User: The target is an ABM domain-containing protein from Glomerellales, possibly just one domain of it: MGTDQIDLVAIITPKKGQTERFLSLFAACAAHAEKSEPGTLRYRIHRGKRDETSGAEELVVCETYENAAALQTHLAGAHVKAMVGEIEAGTLTENVKVIHVTPGAGYERARF

The starting design is an 81-residue minibinder: MSRRRRRRRVARFIRRGLRRVHRAQRRGPRAARRAARRLEAELKGDAELAVMIFGPALFSLAAEGRISFEELEALFETLMR

Structure prediction before any mutation:
Amino acid sequence: MGTDQIDLVAIITPKKGQTERFLSLFAACAAHAEKSEPGTLRYRIHRGKRDETSGAEELVVCETYENAAALQTHLAGAHVKAMVGEIEAGTLTENVKVIHVTPGAGYERARF
Amino acid sequence: MSRRRRRRRVARFIRRGLRRVHRAQRRGPRAARRAARRLEAELKGDAELAVMIFGPALFSLAAEGRISFEELEALFETLMR
Repeated sequence: MGTDQIDLVAIITPKKGQTERFLSLFAACAAHAEKSEPGTLRYRIHRGKRDETSGAEELVVCETYENAAALQTHLAGAHVKAMVGEIEAGTLTENVKVIHVTPGAGYERARF
Repeated sequence: MSRRRRRRRVARFIRRGLRRVHRAQRRGPRAARRAARRLEAELKGDAELAVMIFGPALFSLAAEGRISFEELEALFETLMR
């Protein structure tokens, strides 16, 4: 793993009824990144349900950038700006937390 | 008006925070993490929401030496645009 690589985890609590919209906005960011951002090395979202009775959900995003310039390119992108704009408007999410992470323990096998 | 004044105050706060993290980096990673956590706590009432969301991670990256002071500044400018 390169010493310049940046790993982020985002934890998102969407507002009630907004999970599918968040996923749609995220998918647009991911499609652009896959096509046009070679420095965005990983950009995936996972759905977690915390309480089946309440329907409460948390979304977990795993992002890896090859360096700071790649992260800057990603944050400047129009699709990311649009998603952040909806978060700032207060209609999409209850909470968003972005965490810089580094390896603690464990392994990853190559797949594909 | 009030949004313009708030953005200027946030930018000044970020520059001051960047200098504090940079100085703490010279003392070692523990000191840098403490400085970053203090700045994160100070953001709560005064920052743009994008800065509140990404700021802690960006300060952590700088505290760990993973990004330079210039890169941190550029990232915050990108968030504020």

How does it sit?

Advisor: All structures and binding effects here are predictions, not measurements, and may be mistaken. The binder's third helix lies across the target's strand residues Ile6, Val96, Val98 and His100, with its beginning near target Ile87 and Glu88. Its fourth helix meets the target's helical Ala68, Leu71, Gln72 and Leu75.

User: What does L49Q+F54R do to the binder?

Advisor: Leu49 rests against target Ile87 and Glu88, and Phe54 against target Leu75 and Val98. The predicted effect is negative. No reliable pose emerges, perhaps because polar groups enter a greasy patch.

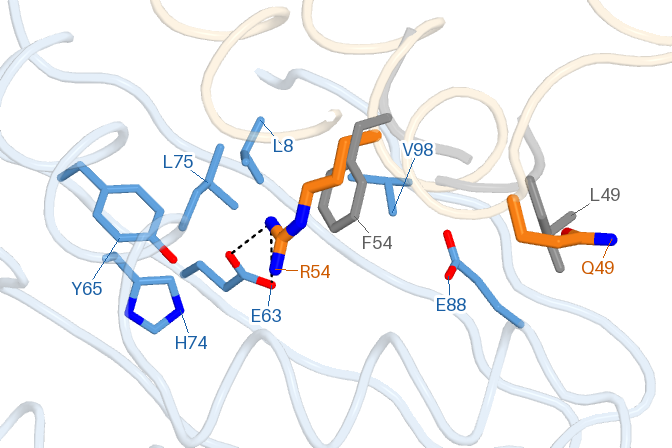
L49Q+F54R near target Leu75, Glu88 and Val98, with old side chains gray, new ones orange and target residues blue. Dashes in these pictures mark polar contacts in a single prediction; the text goes by what most predictions agree on, which may be fewer bonds.

User: And A57Q+R66L?

Advisor: Ala57 touches target Val98, Ile99 and His100, while Arg66 hydrogen-bonds to the backbone of target Gln5. The calculation disfavors the pair. Placement becomes uncertain; glutamine may be too large to fit against the strand.

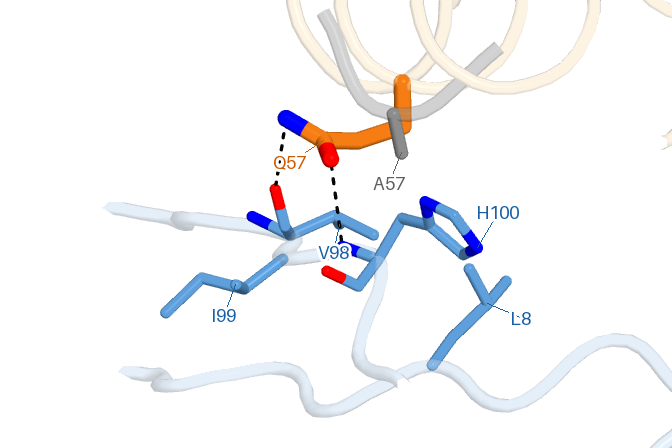
A57Q beside target Val98, Ile99 and His100.

User: What about L58I+E64Q?

Advisor: Leu58 grazes target Leu71, and Glu64 leans on target His100. The score is essentially unchanged, so the parent sequence stays. Ile58 has no lasting contact and Gln64 only brushes target His100 and Thr102, suggesting tolerance for conservative substitutions here.

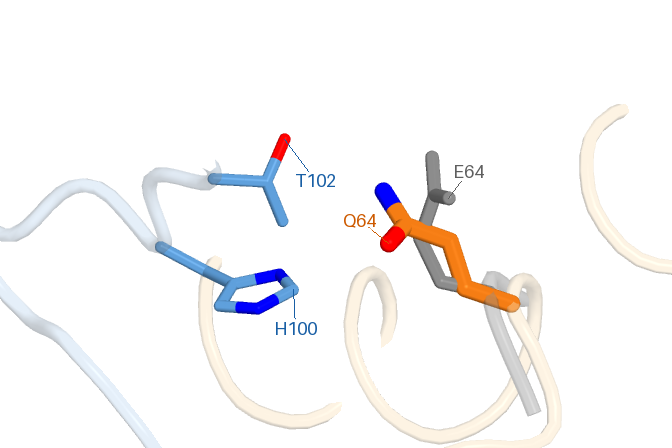
E64Q with target His100 and Thr102.

User: How does L61F+L75N fare?

Advisor: Leu61 contacts target Ile6 and His100; binder Leu75 contacts target Leu71 and Gln72. This step is inferior by the score. It yields no dependable pose, possibly through crowding by the ring or lost hydrophobic packing.

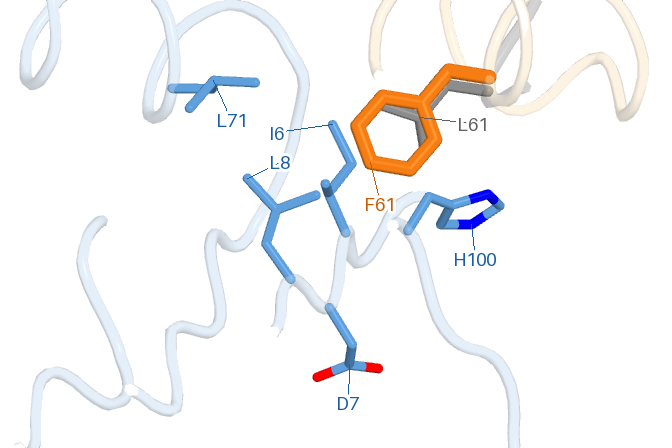
L61F overlaid on the parent's pose, near target Ile6, Leu8 and His100.

User: What happens with A50L+L79F?

Advisor: Ala50's backbone hydrogen-bonds to target Glu88, and Leu79 touches target Leu75. The pair is disfavored by the calculation. The binder's position is unresolved, and either larger side chain might be obstructing the fit.

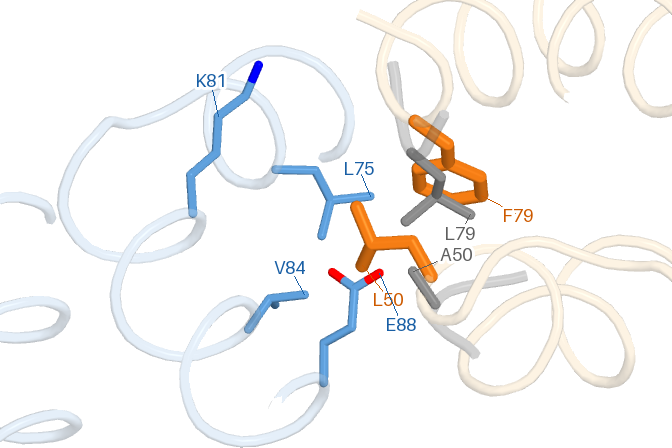
A50L+L79F among target Leu75, Lys81, Val84 and Glu88.

User: And I53A+R66M?

Advisor: Ile53 sits on target Val96, and Arg66 bonds to target Gln5's backbone. The predicted effect is about neutral, and neither is kept. Ala53 still touches Val96 and adds a backbone hydrogen bond with target Val98, while Met66 meets target Ile6. These gains may offset what is given up.

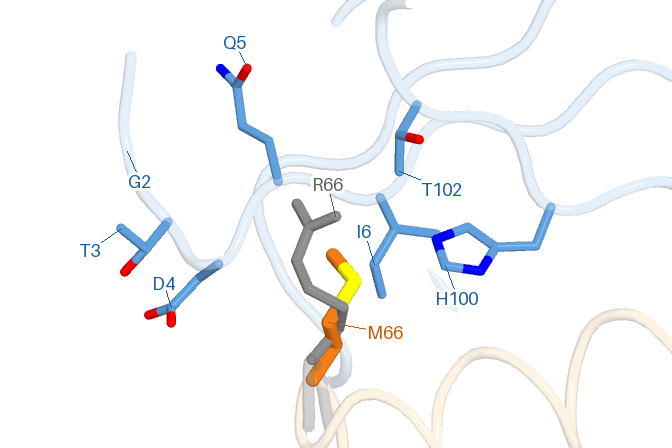
R66M near target Asp4, Gln5 and Ile6.

User: What comes of F54W+T78Q?

Advisor: Phe54 lies against target Leu75 and Val98. Thr78 touches target Gln72, Leu75 and Ala76, hydrogen-bonding to Gln72 and, through its backbone, to target Lys81. Together they have a negative predicted effect. No trustworthy pose results; glutamine may not fit threonine's snug site, though this step cannot separate the substitutions.

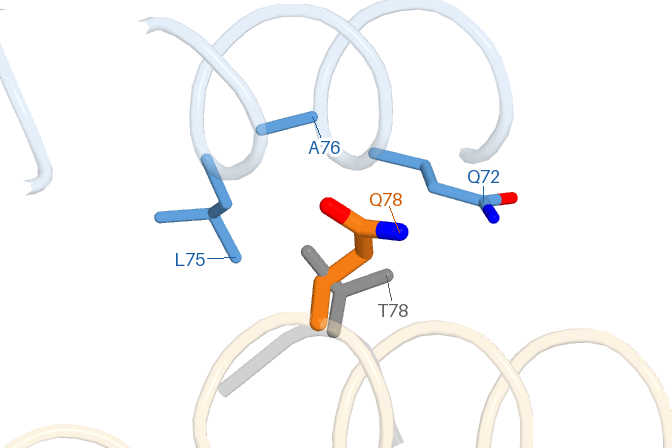
T78Q beside target Gln72, Leu75 and Ala76.

User: What about L49A+F54W?

Advisor: Leu49 touches target Ile87 and Glu88, and Phe54 target Leu75 and Val98. The calculation favors this pair, which enters the parent sequence. Trp54 keeps both contacts and adds target Val80 and Val84. Ala49 retains Glu88, and binder Ile53 picks up Ile87. The larger ring probably fills the hydrophobic patch better, though alanine may contribute. This also casts suspicion on T78Q in the previous step.

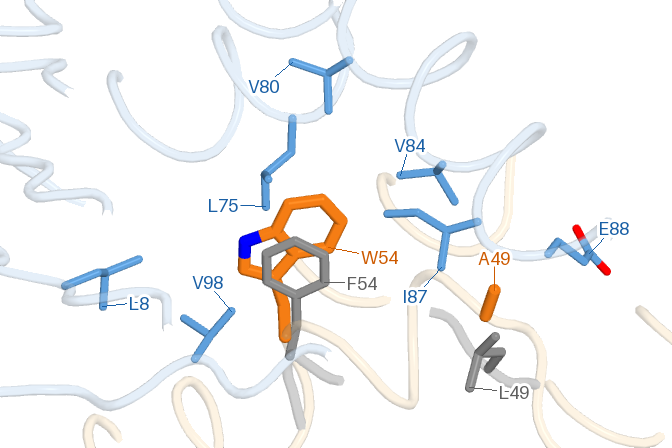
L49A+F54W among target Leu75, Val80, Val84, Glu88 and Val98.

User: How does L61V+L79Q do?

Advisor: Leu61 covers target Ile6 and His100, and Leu79 meets target Leu75. The predicted effect is strongly negative. The binder cannot be placed reliably, plausibly because shortening one leucine and making the other polar weakens packing on both helices.

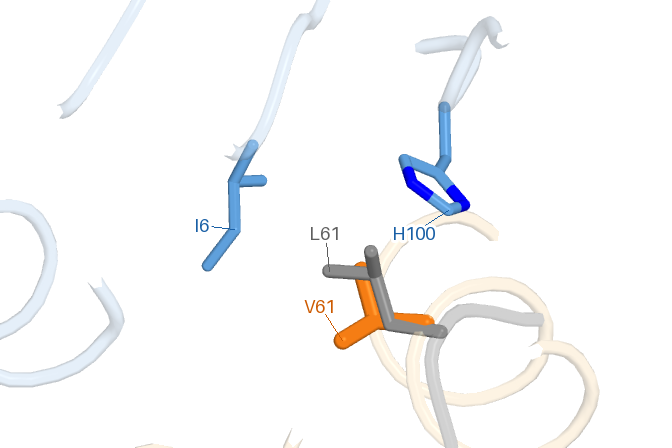
L61V with target Ile6 and His100.

User: And L75A?

Advisor: Binder Leu75 nestles against target Leu71 and Gln72. The variant is inferior by the score. Ala75 only skims target Gln72 and Leu75, and a new backbone hydrogen bond from binder Ala74 to Gln72 apparently cannot compensate. Hydrophobic bulk seems needed, consistent with the step containing L75N.

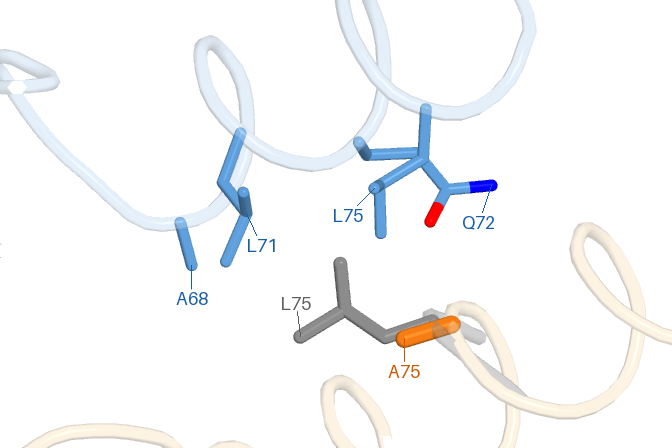
L75A facing target Ala68, Leu71, Gln72 and Leu75.

User: What does A35V+S60E do?

Advisor: Ala35, in the second helix, has no stable target contact; Ser60 hydrogen-bonds to target His100. The predicted effect is positive, and both carry forward. Neither new residue touches the target consistently at this step, so the contacts do not explain the gain.

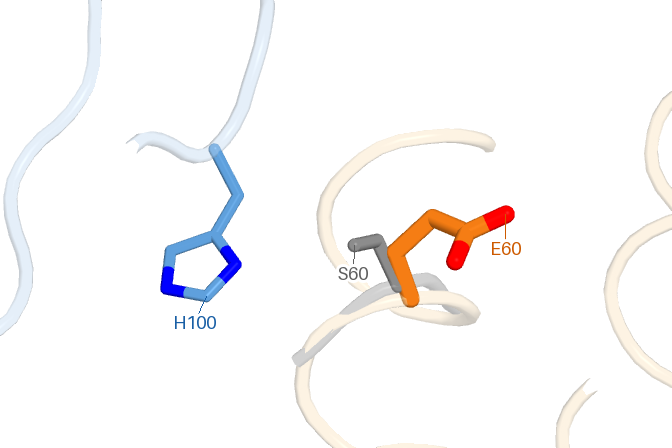
S60E near target His100.

User: What about A74P?

Advisor: Ala74, in the fourth helix, lightly touches target Gln72. The calculation heavily disfavors this substitution. No convincing pose remains, probably because proline, lacking a backbone amide hydrogen, disrupts the helix carrying binder Leu75 and Thr78.

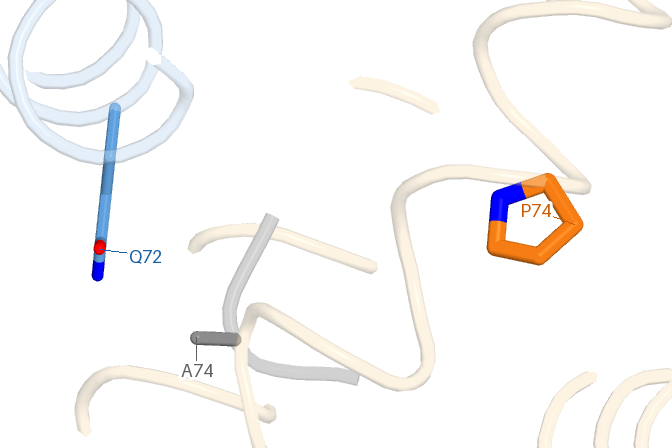
A74P overlaid on the parent's pose, beside target Gln72.

User: And E48P?

Advisor: Glu48, in the loop before the third helix, grazes target Glu88. The variant is superior by the score and becomes the parent sequence. Pro48 makes similarly faint contact. Removing repulsion between two acids may help, as may stiffening the loop.

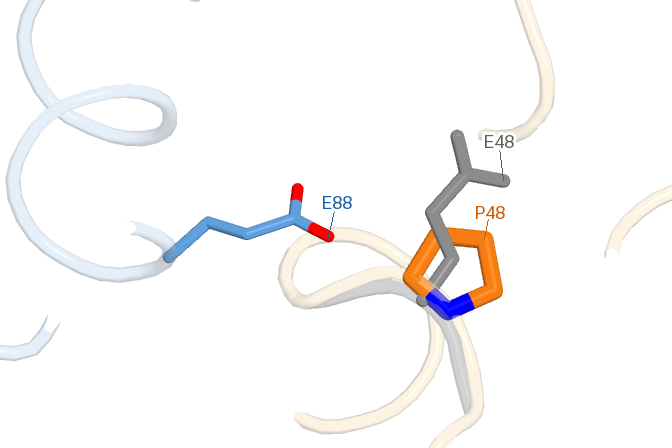
E48P beside target Glu88.

User: How does P48V+A49G fare?

Advisor: Pro48 brushes target Glu88, and Ala49 rests on it. The pair is far inferior by the score. Both new residues hardly reach Glu88. Losing proline's rigidity and adding flexible glycine could fray the start of the helix.

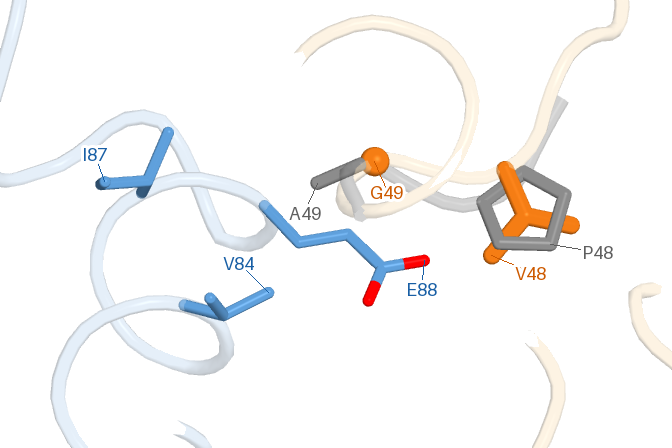
P48V+A49G near target Val84, Ile87 and Glu88.

User: What happens with A49F?

Advisor: Ala49 sits against target Glu88. Here the predicted effect is negative. Phe49 reaches target Ile87 too, but binder Ile53 loses target Ile87 and Val96, so the ring seems to displace a useful neighbor.

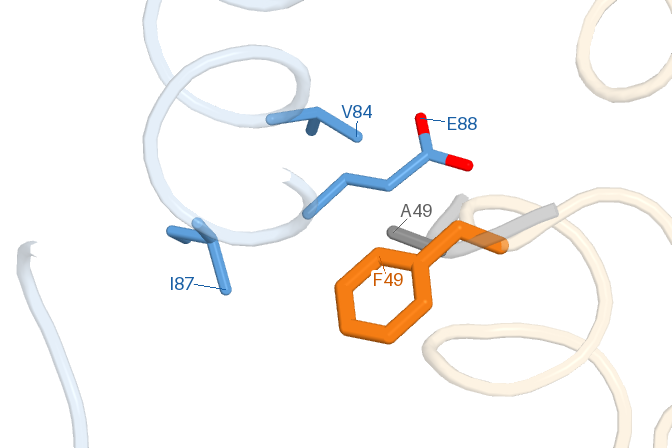
A49F with target Val84, Ile87 and Glu88.

User: And P29K+M80L?

Advisor: Neither Pro29, in the second helix, nor Met80, in the fourth, steadily contacts the target. The calculation favors the pair, and both join the parent sequence. The replacements also stay off the interface, though binder Leu79 regains target Leu75. Any benefit is presumably indirect, perhaps through the binder's own fold.

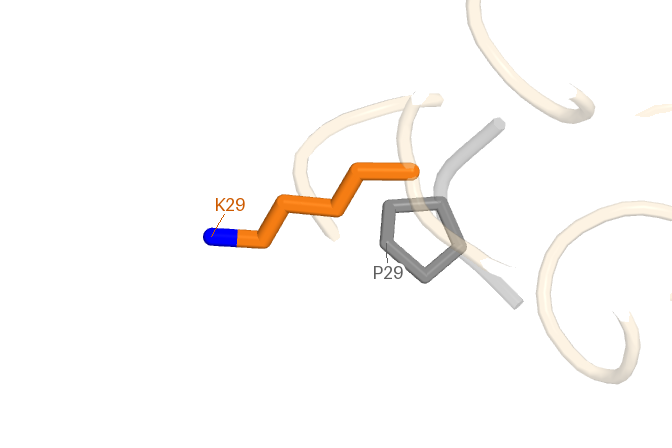
P29K, with no target residue near enough to draw.

User: What about A49P+E77R?

Advisor: Ala49 touches target Glu88; Glu77, in the fourth helix, has no regular target partner. This step is disfavored by the calculation. Pro49 keeps Glu88 and Arg77 finds no steady contact. Despite gains elsewhere, binder Ile53, Trp54 and Thr78 lose packing against target Ile87, Val80 and Gln72 respectively, which suggests a shifted fit.

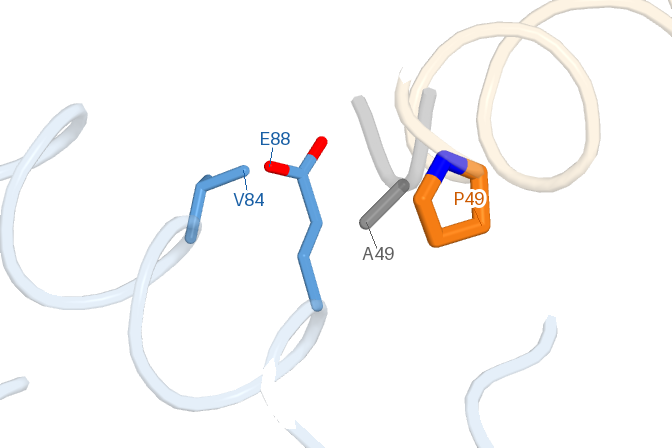
A49P near target Val84 and Glu88.

User: Which design is best overall?

Advisor: The one carrying P29K+A35V+E48P+L49A+F54W+S60E+M80L: MSRRRRRRRVARFIRRGLRRVHRAQRRGKRAARRVARRLEAELKGDAPAAVMIWGPALFELAAEGRISFEELEALFETLLR

It is far superior to the start by the score, with a confidently predicted interface. In it, binder Arg6 forms a salt bridge with target Glu88, and binder Glu60 and Glu64 both meet target His100.

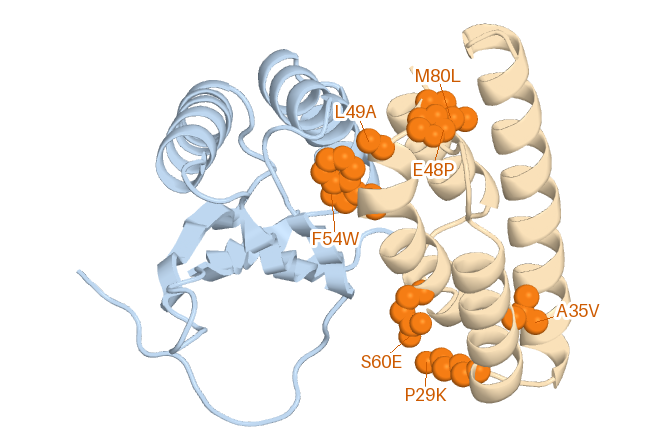
The final complex, with the target pale blue, the binder pale orange and the substituted side chains as orange spheres.

User: What does this target want from a binder?

Advisor: The predictions favor a hydrophobic face spread over two helices. On the third, that means tryptophan at 54 against target Leu75, Val80, Val84 and Val98, an aliphatic residue at 53, alanine at 57, and leucine at 61 over target Ile6 and His100. On the fourth, they favor leucines at 75 and 79, with threonine at 78 hydrogen-bonding to target Gln72. Near target Glu88, they prefer proline to glutamate at binder position 48, followed by a small alanine at 49.

They disfavor shrinking binder Leu75, an aromatic ring at 49 and proline at 74. Polar replacements in the hydrophobic face, added bulk at 50 or 57, and glycine or proline at 49 also look unfavorable, though that evidence comes only from paired substitutions.